Side-chain substitutions in a minibinder against an enterobacterial inner membrane protein

The starting design is a 92-residue minibinder that sets a sheet and one helix against a helical surface of its target, an inner membrane protein from Enterobacteriaceae. All structures and changes in binding described here are computed predictions, with no laboratory measurement behind them.

Target sequence, possibly a single domain: MRKNAHDALEAYQDAIRLILSEDPQPTPLAWQRMRVNQAHNTLYNSLNQAMQEPAFNSHYLADMKLWVTHSQFIVEHINAMTTLAREHRALPPELAQEYLQSCEIAIQRCQQRLEYDEPGSSGDANIMRMRRRCSRTKARQVRWSSIYNGLLAI

Starting binder sequence: MVKAYRITVTQFPDGSSRIVVRVEDENGNVLIQREANYPGPLSIEELKDFIQDVQDKLREKYDDVDAEKVSSPSLEIENVGGELKFIFTIEV

A model of the two together, with the target as the first chain:
Amino acid sequence: MRKNAHDALEAYQDAIRLILSEDPQPTPLAWQRMRVNQAHNTLYNSLNQAMQEPAFNSHYLADMKLWVTHSQFIVEHINAMTTLAREHRALPPELAQEYLQSCEIAIQRCQQRLEYDEPGSSGDANIMRMRRRCSRTKARQVRWSSIYNGLLAI
Amino acid sequence: MVKAYRITVTQFPDGSSRIVVRVEDENGNVLIQREANYPGPLSIEELKDFIQDVQDKLREKYDDVDAEKVSSPSLEIENVGGELKFIFTIEV
Repeated sequence: MRKNAHDALEAYQDAIRLILSEDPQPTPLAWQRMRVNQAHNTLYNSLNQAMQEPAFNSHYLADMKLWVTHSQFIVEHINAMTTLAREHRALPPELAQEYLQSCEIAIQRCQQRLEYDEPGSSGDANIMRMRRRCSRTKARQVRWSSIYNGLLAI
Repeated sequence: MVKAYRITVTQFPDGSSRIVVRVEDENGNVLIQREANYPGPLSIEELKDFIQDVQDKLREKYDDVDAEKVSSPSLEIENVGGELKFIFTIEV
């Protein structure tokens, strides 16, 4: 499970970097969309497999369900952003870099949660801080800002 | 002669994958179809390598074939019976 979550976050990060690059090419966008959806499906199948095991730790199972739920939401937004990138609706470079940096910080936080000592400890406080930082970002296109804020409100 | 590549990648519930590449002419006739199975998710490198192998074999079978991709792939994603399918269409 932790390996699959790590691989999924890497796939999301690589896809977001491509989507927010200056001139994303259609073929790499299509390959990354496949990779992102494969990584999510792998997480989903790992959850289903874990749910069939009779002695599985219930706290671990709850964390897995949460990860799969967030992964699904992230993937839906990546799919939407890929469509916008294919239509060559590139953001101004400075704005794209701000969104990229914010998304990479959010992903890095998720990676740190994979390595935390105890389930459910200080993770909620960190999520709330990231959400507030992102909601204070100014002067963004309404559509792009809505997608970005939706990613972090998970 | 070559009109389109149709590439289908299937991810099965056990985590294994299958790729099928079908190359068609202008009339819909299959010029070549090749397939492979993989024990895990299909990587982008594996996808590229398999497509290249298909192009190489196409050139062996037909002397004057330009097998280079010329258009952006369209991608359809389907989930049927727990099988996740990625269907790329590339028109030449």

The binder's I44, L47, K48, I51 and F88 gather around target W31, while its V9, L47, F86 and F88 meet target M34. Beside this hydrophobic patch the surface turns polar: binder Q11 hydrogen-bonds to target N41 and T42, and the backbone of binder L42 to target Q38. Each mutant is made from, and compared with, the best design so far, called the baseline. All substitutions are in the binder.

The Q11→L, L42→S mutant is predicted to be far less able to bind, and the baseline stands. No reliable placement emerges. Leucine cannot reproduce glutamine's hydrogen bonds to target N41 and T42, and serine may loosen the loop that meets target Q38, so either could be responsible.

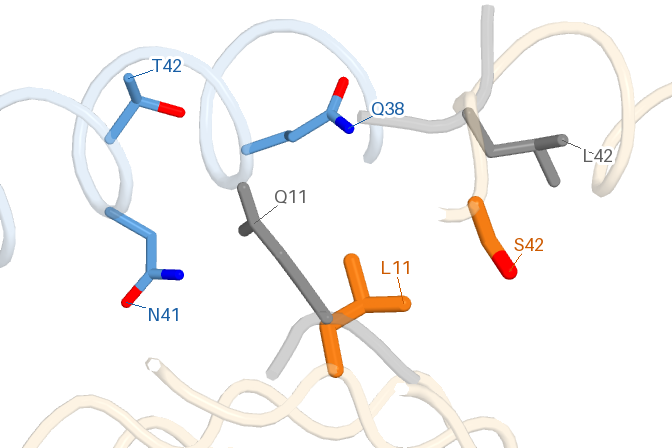
Q11→L and L42→S near target Q38, N41 and T42, with old side chains gray, new ones orange and target residues blue. In every panel, a dashed line is a polar contact in that particular model; the text follows the consensus of the predictions, so the two can differ.

Q11→H with P13→N and K48→W is worth a look because it sharply impairs predicted binding, so it is dropped. The docking becomes uncertain. Histidine changes the hydrogen-bonding geometry offered to target N41 and T42, asparagine frees a loop near target N45, and tryptophan may crowd target W31.

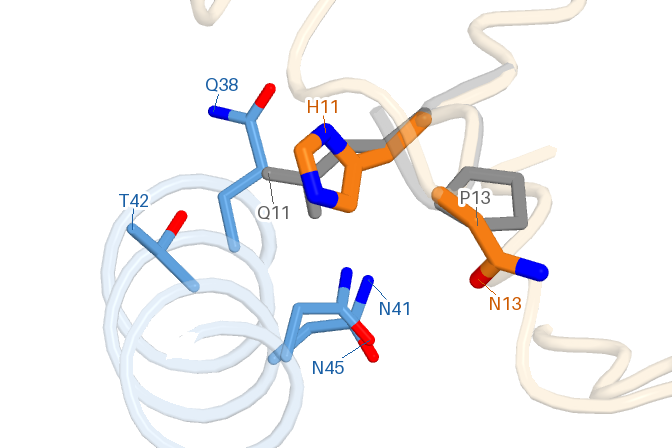
Q11→H and P13→N, overlaid on the earlier pose, near target Q38, N41, T42 and N45.

If F12→L and L75→M go ahead, the baseline is expected to remain the better binder, so it is kept. Position 12 loses a faint contact with target N45. Methionine retains target R33 and reaches target M34, and binder I77 picks up target N37. These added contacts do not explain the decline.

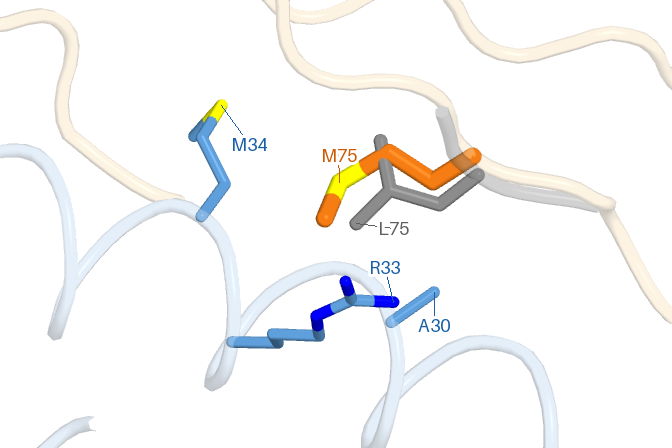
L75→M beside target A30, R33 and M34.

The F12→L, P13→A, I51→Q mutant is predicted to bind about as well as the baseline, which stays. Positions 12 and 13 still graze target N45. Glutamine largely withdraws from target W31, a loss perhaps offset as binder L75 meets target A30 and binder L84 meets target N37.

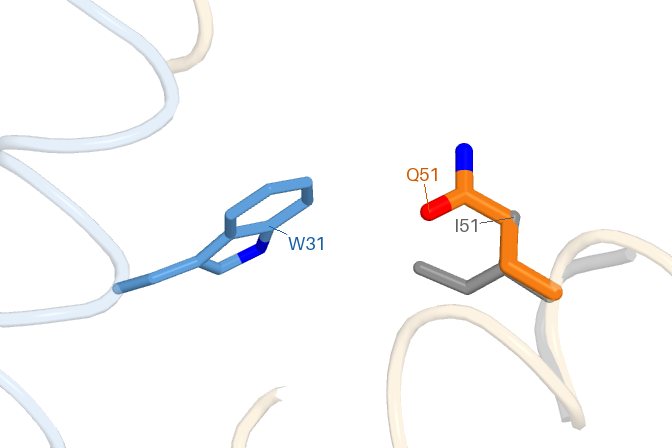
I51→Q beside target W31.

I44→F with F86→Y merits attention because it greatly weakens modelled binding, and the pair is set aside. The mutant has no dependable docked position. Originally I44 lies against target W31, Q32 and R35, and F86 against target M34, N37 and Q38. Both replacements add bulk, so crowding is plausible at either site.

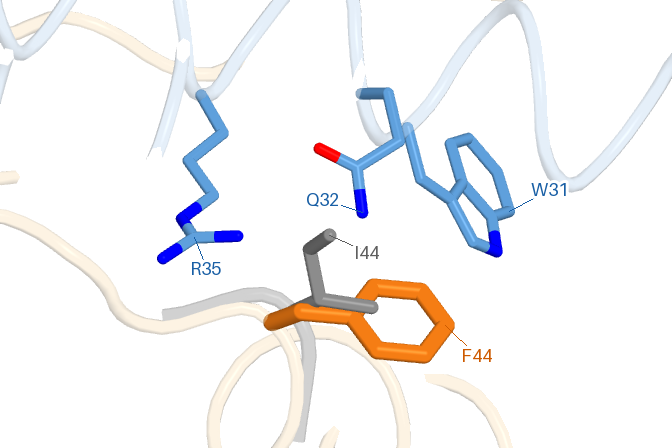
I44→F, overlaid on the earlier pose, near target W31, Q32 and R35.

With R22→Q, P73→V and F86→Y in place, the baseline is predicted to be outperformed, and this mutant replaces it. Tyrosine keeps the ring's contacts and adds hydrogen bonds to target N37 and the backbone of target Q38, chemistry suited to the border between hydrophobic and polar surfaces. Valine touches target P26 as well as T27, while position 22 stays out of the interface.

Elsewhere, the backbone of binder L75 bonds to target R33 and binder I90 reaches target W31, although binder Q11 loses its hydrogen bonds. No single substitution can take the credit, but the tolerance of tyrosine here points to I44→F as the likelier problem in the previous mutant.

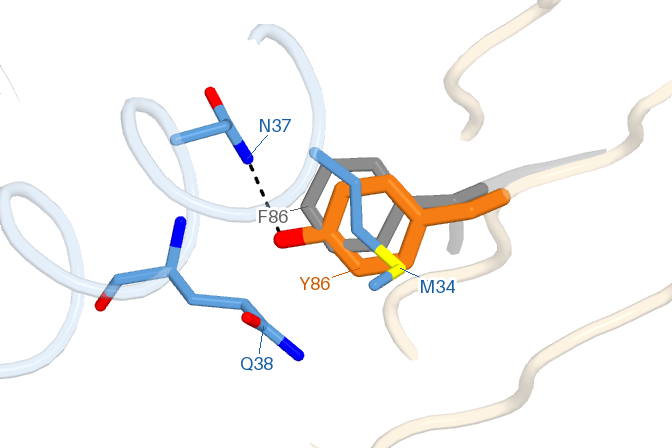
F86→Y beside target M34, N37 and Q38.

The L42→I, V73→T, I90→V mutant is computed to be much less able to bind and is discarded. Its placement is unresolved. Threonine puts a hydroxyl where valine met target P26 and T27, and a shorter residue 90 may fall away from target W31. The loop substitution near target Q38 cannot be judged separately.

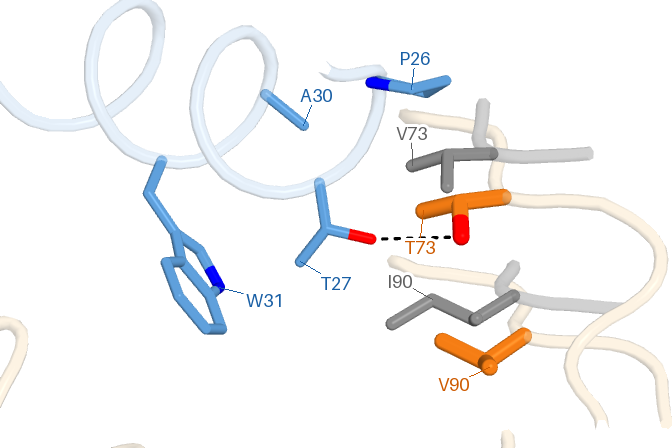
V73→T and I90→V near target P26, T27, A30 and W31.

L42→V with S71→P and L84→S is instructive because it impairs predicted binding, leaving the baseline in place. Valine keeps the backbone bond to target Q38, and serine trades packing against target N41 for a hydrogen bond. Binder Q11 regains hydrogen bonds, but the binder's I51 leaves target W31, its V73 leaves target P26, and its Y86 loses the bond to target N37. Proline makes no lasting contact, yet may distort its strand.

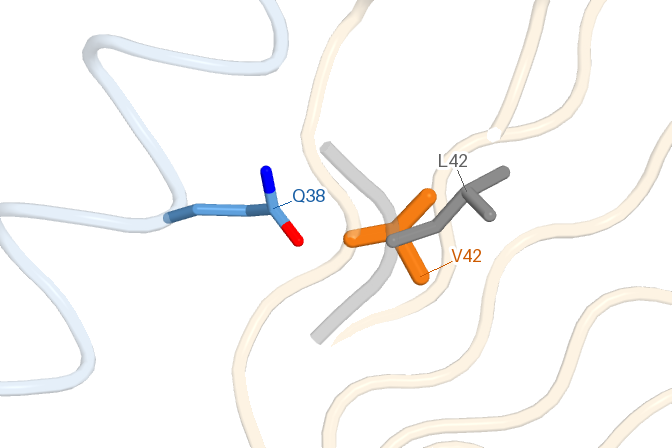
L42→V beside target Q38.

If I7→V and Y86→F are made, the baseline is expected to be by far the better binder, and it is retained. The mutant finds no convincing fit. Phenylalanine lacks the hydroxyl for bonding to target N37 and Q38, but the starting design docks with F86, so that may be only part of the cause. Binder I7 merely brushes target W31 and might matter more to the fold.

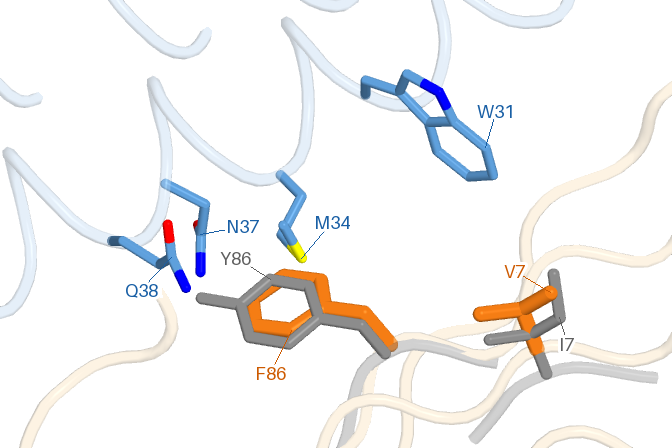
Y86→F and I7→V, overlaid on the earlier pose, near target W31, M34, N37 and Q38.

The S74→E, I87→T mutant is predicted to be about as able to bind as the baseline and is not adopted. Glutamate forms a new salt bridge with target R86, while position 87 remains out of contact. An exposed charge pair often barely repays the cost of shedding water, which may be the case here.

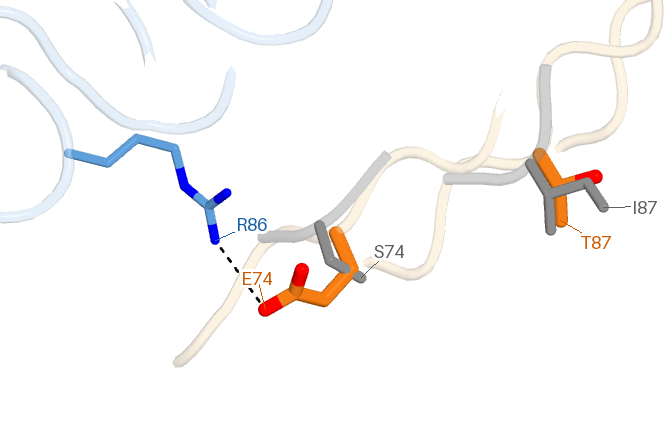
S74→E and I87→T with target R86.

I44→A with Y86→F deserves a look because it severely impairs modelled binding, so neither is kept. No trustworthy complex results. Alanine removes most of the side chain that covered target W31, Q32 and R35, and the tyrosine hydroxyl is lost again. Both reversions to phenylalanine fare badly, though neither is tested alone.

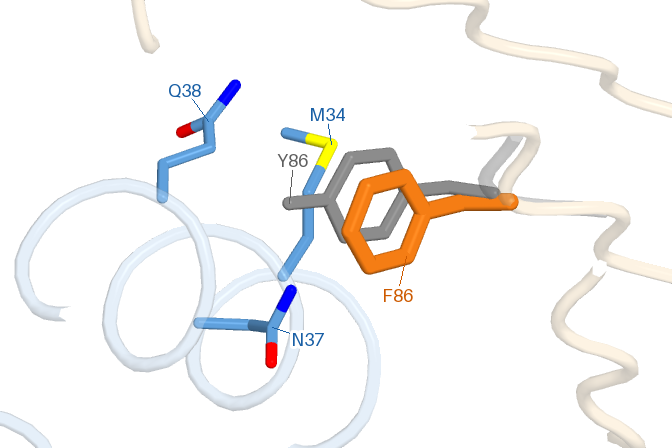
Y86→F, overlaid on the earlier pose, near target M34, N37 and Q38.

Should I51→L, I77→F and F88→Y go ahead, the baseline is predicted to bind far better, so it stays. The mutant docks differently. Residue 51 moves from target W31 to M34, and residue 77 loses target N37. Residue 88 gives up target A30 and W31 and hydrogen-bonds to target Q38 and N41, suggesting that its hydroxyl favors polar surroundings over the original hydrophobic site.

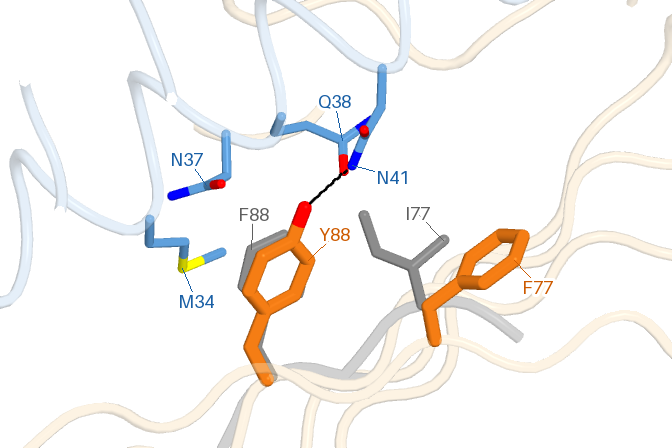
F88→Y and I77→F near target M34, N37, Q38 and N41, with the earlier binder overlaid on the mutant's pose.

The L42→I, L84→A mutant is predicted to be better able to bind and becomes the baseline. Isoleucine preserves the backbone bond to target Q38, and alanine only skims target N41. Binder Q11 now lies against target Q38 and hydrogen-bonds to its backbone and to target N41, although binder K48 and I90 lose target W31. A smaller residue 84 may give the glutamine room, but the two substitutions are not separated. Evidently L42→I, earlier part of a poor combination, can be tolerated.

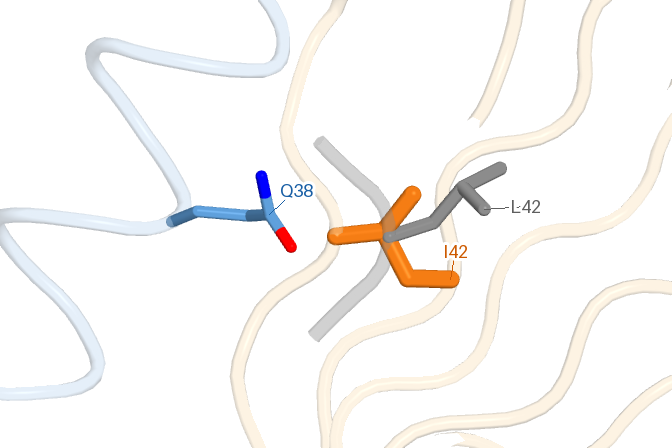
L42→I beside target Q38.

F12→H with I42→V and F88→Y is worth examining because it greatly reduces predicted binding, and it is rejected. The binding mode is uncertain. Position 12 had only a glancing contact with target N45, and position 42 bonds through its backbone. Suspicion therefore falls again on a hydroxyl introduced among target A30, W31 and M34.

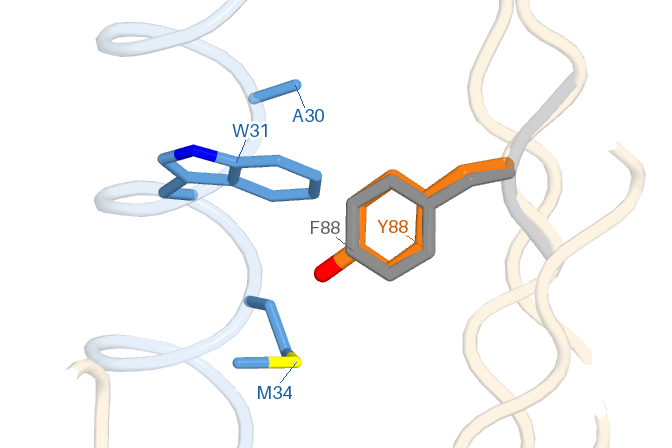
F88→Y, overlaid on the earlier pose, near target A30, W31 and M34.

If P41→V, Y86→V and F88→N are introduced, the baseline is expected to remain much the stronger binder and carries on. The mutant cannot be placed reliably. Removing both rings probably strips the cover from target W31, M34 and N37, and replacing proline may also relax the loop near target Q38.

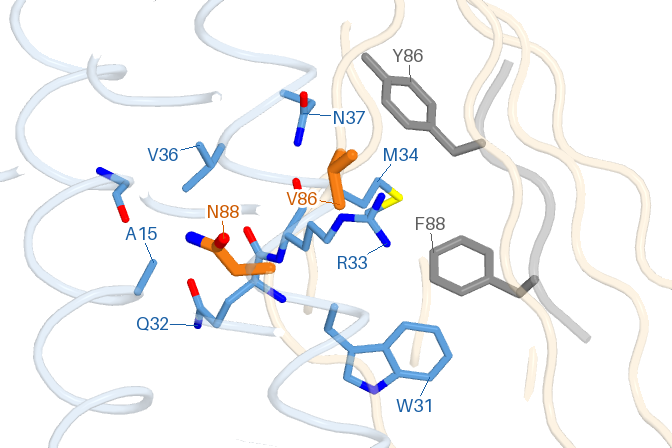
Y86→V and F88→N, overlaid on the earlier pose, with target residues including W31, M34 and N37.

The V9→S, L75→D, F88→M mutant is modelled as far less able to bind and goes no further. It adopts another pose, in which residue 9 exchanges target M34 for a backbone bond to target Q72, and residues 75 and 88 make no stable contact. Burying aspartate against target A30 and M34 would probably be costly, even with target R33 nearby.

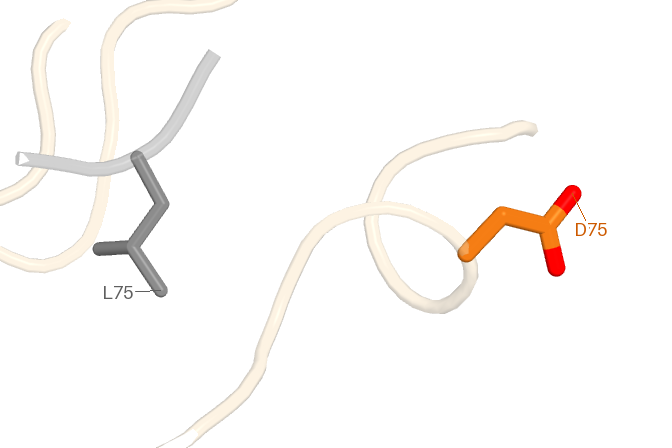
L75→D, with the earlier binder overlaid on the mutant's pose.

P41→N with L47→F and L75→A bears examination because it strongly impairs computed binding, so the baseline holds. There is no well-defined complex to inspect. Phenylalanine may overfill the space at target W31 and M34, alanine may leave a gap over target A30, R33 and M34, and asparagine may alter the loop.

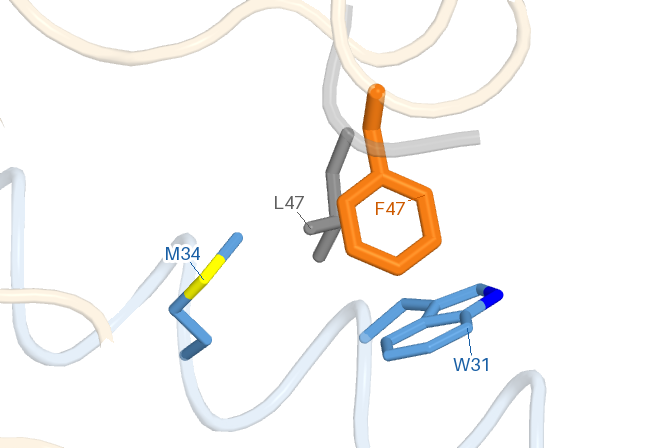
L47→F, overlaid on the earlier pose, near target W31 and M34.

If I42→R, V73→Y and L75→Y go ahead, the baseline is predicted to be the far better binder and is kept. The docking is again unsettled. Tyrosines may be too large where the strand runs close enough for backbone bonds to target R33 and R86, while arginine brings a charge into the loop by target Q38.

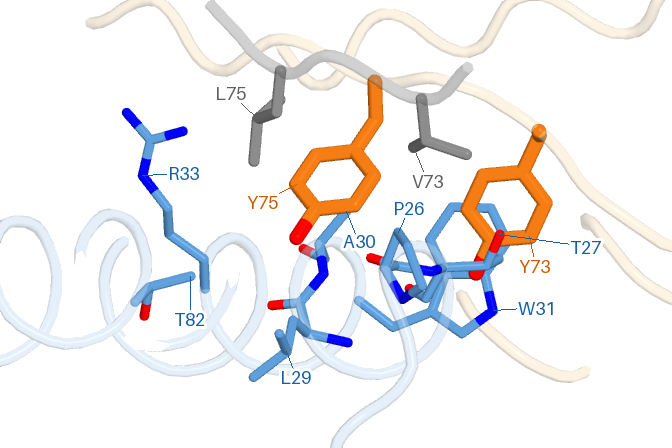
L75→Y and V73→Y, overlaid on the earlier pose, with target residues including P26, T27, A30 and R33.

The best design overall carries R22→Q, L42→I, P73→V, L84→A and F86→Y. It is predicted to bind better than the starting design, and its interface is modelled with confidence.

Final binder sequence: MVKAYRITVTQFPDGSSRIVVQVEDENGNVLIQREANYPGPISIEELKDFIQDVQDKLREKYDDVDAEKVSSVSLEIENVGGEAKYIFTIEV

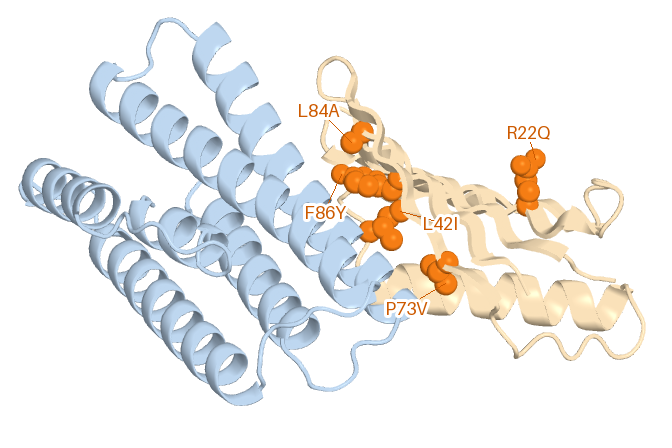
The final complex, with the target pale blue, the binder pale orange and side chains that differ from the start as orange spheres.

The predictions favor a closely fitted hydrophobic cover for target W31 and M34, built from aliphatic side chains at binder positions 9, 44 and 47 and phenylalanine at 88. Binder I51 contributes but appears more tolerant of change. Along the neighboring strand, they favor binder V73 against target T27, binder L75 across target A30, R33 and M34, and binder I77 against target R33 and N37.

Toward the polar target residues N37, Q38, N41 and T42, the favored binder offers hydrogen bonds from Y86, Q11 and the backbone of I42, with a small alanine at 84. Combinations that enlarge or truncate the central hydrophobic side chains, or put polar groups at binder positions 75 and 88, are predicted to bind worse and are best avoided. Since every mutant combines substitutions, these preferences are inferences about residues acting together.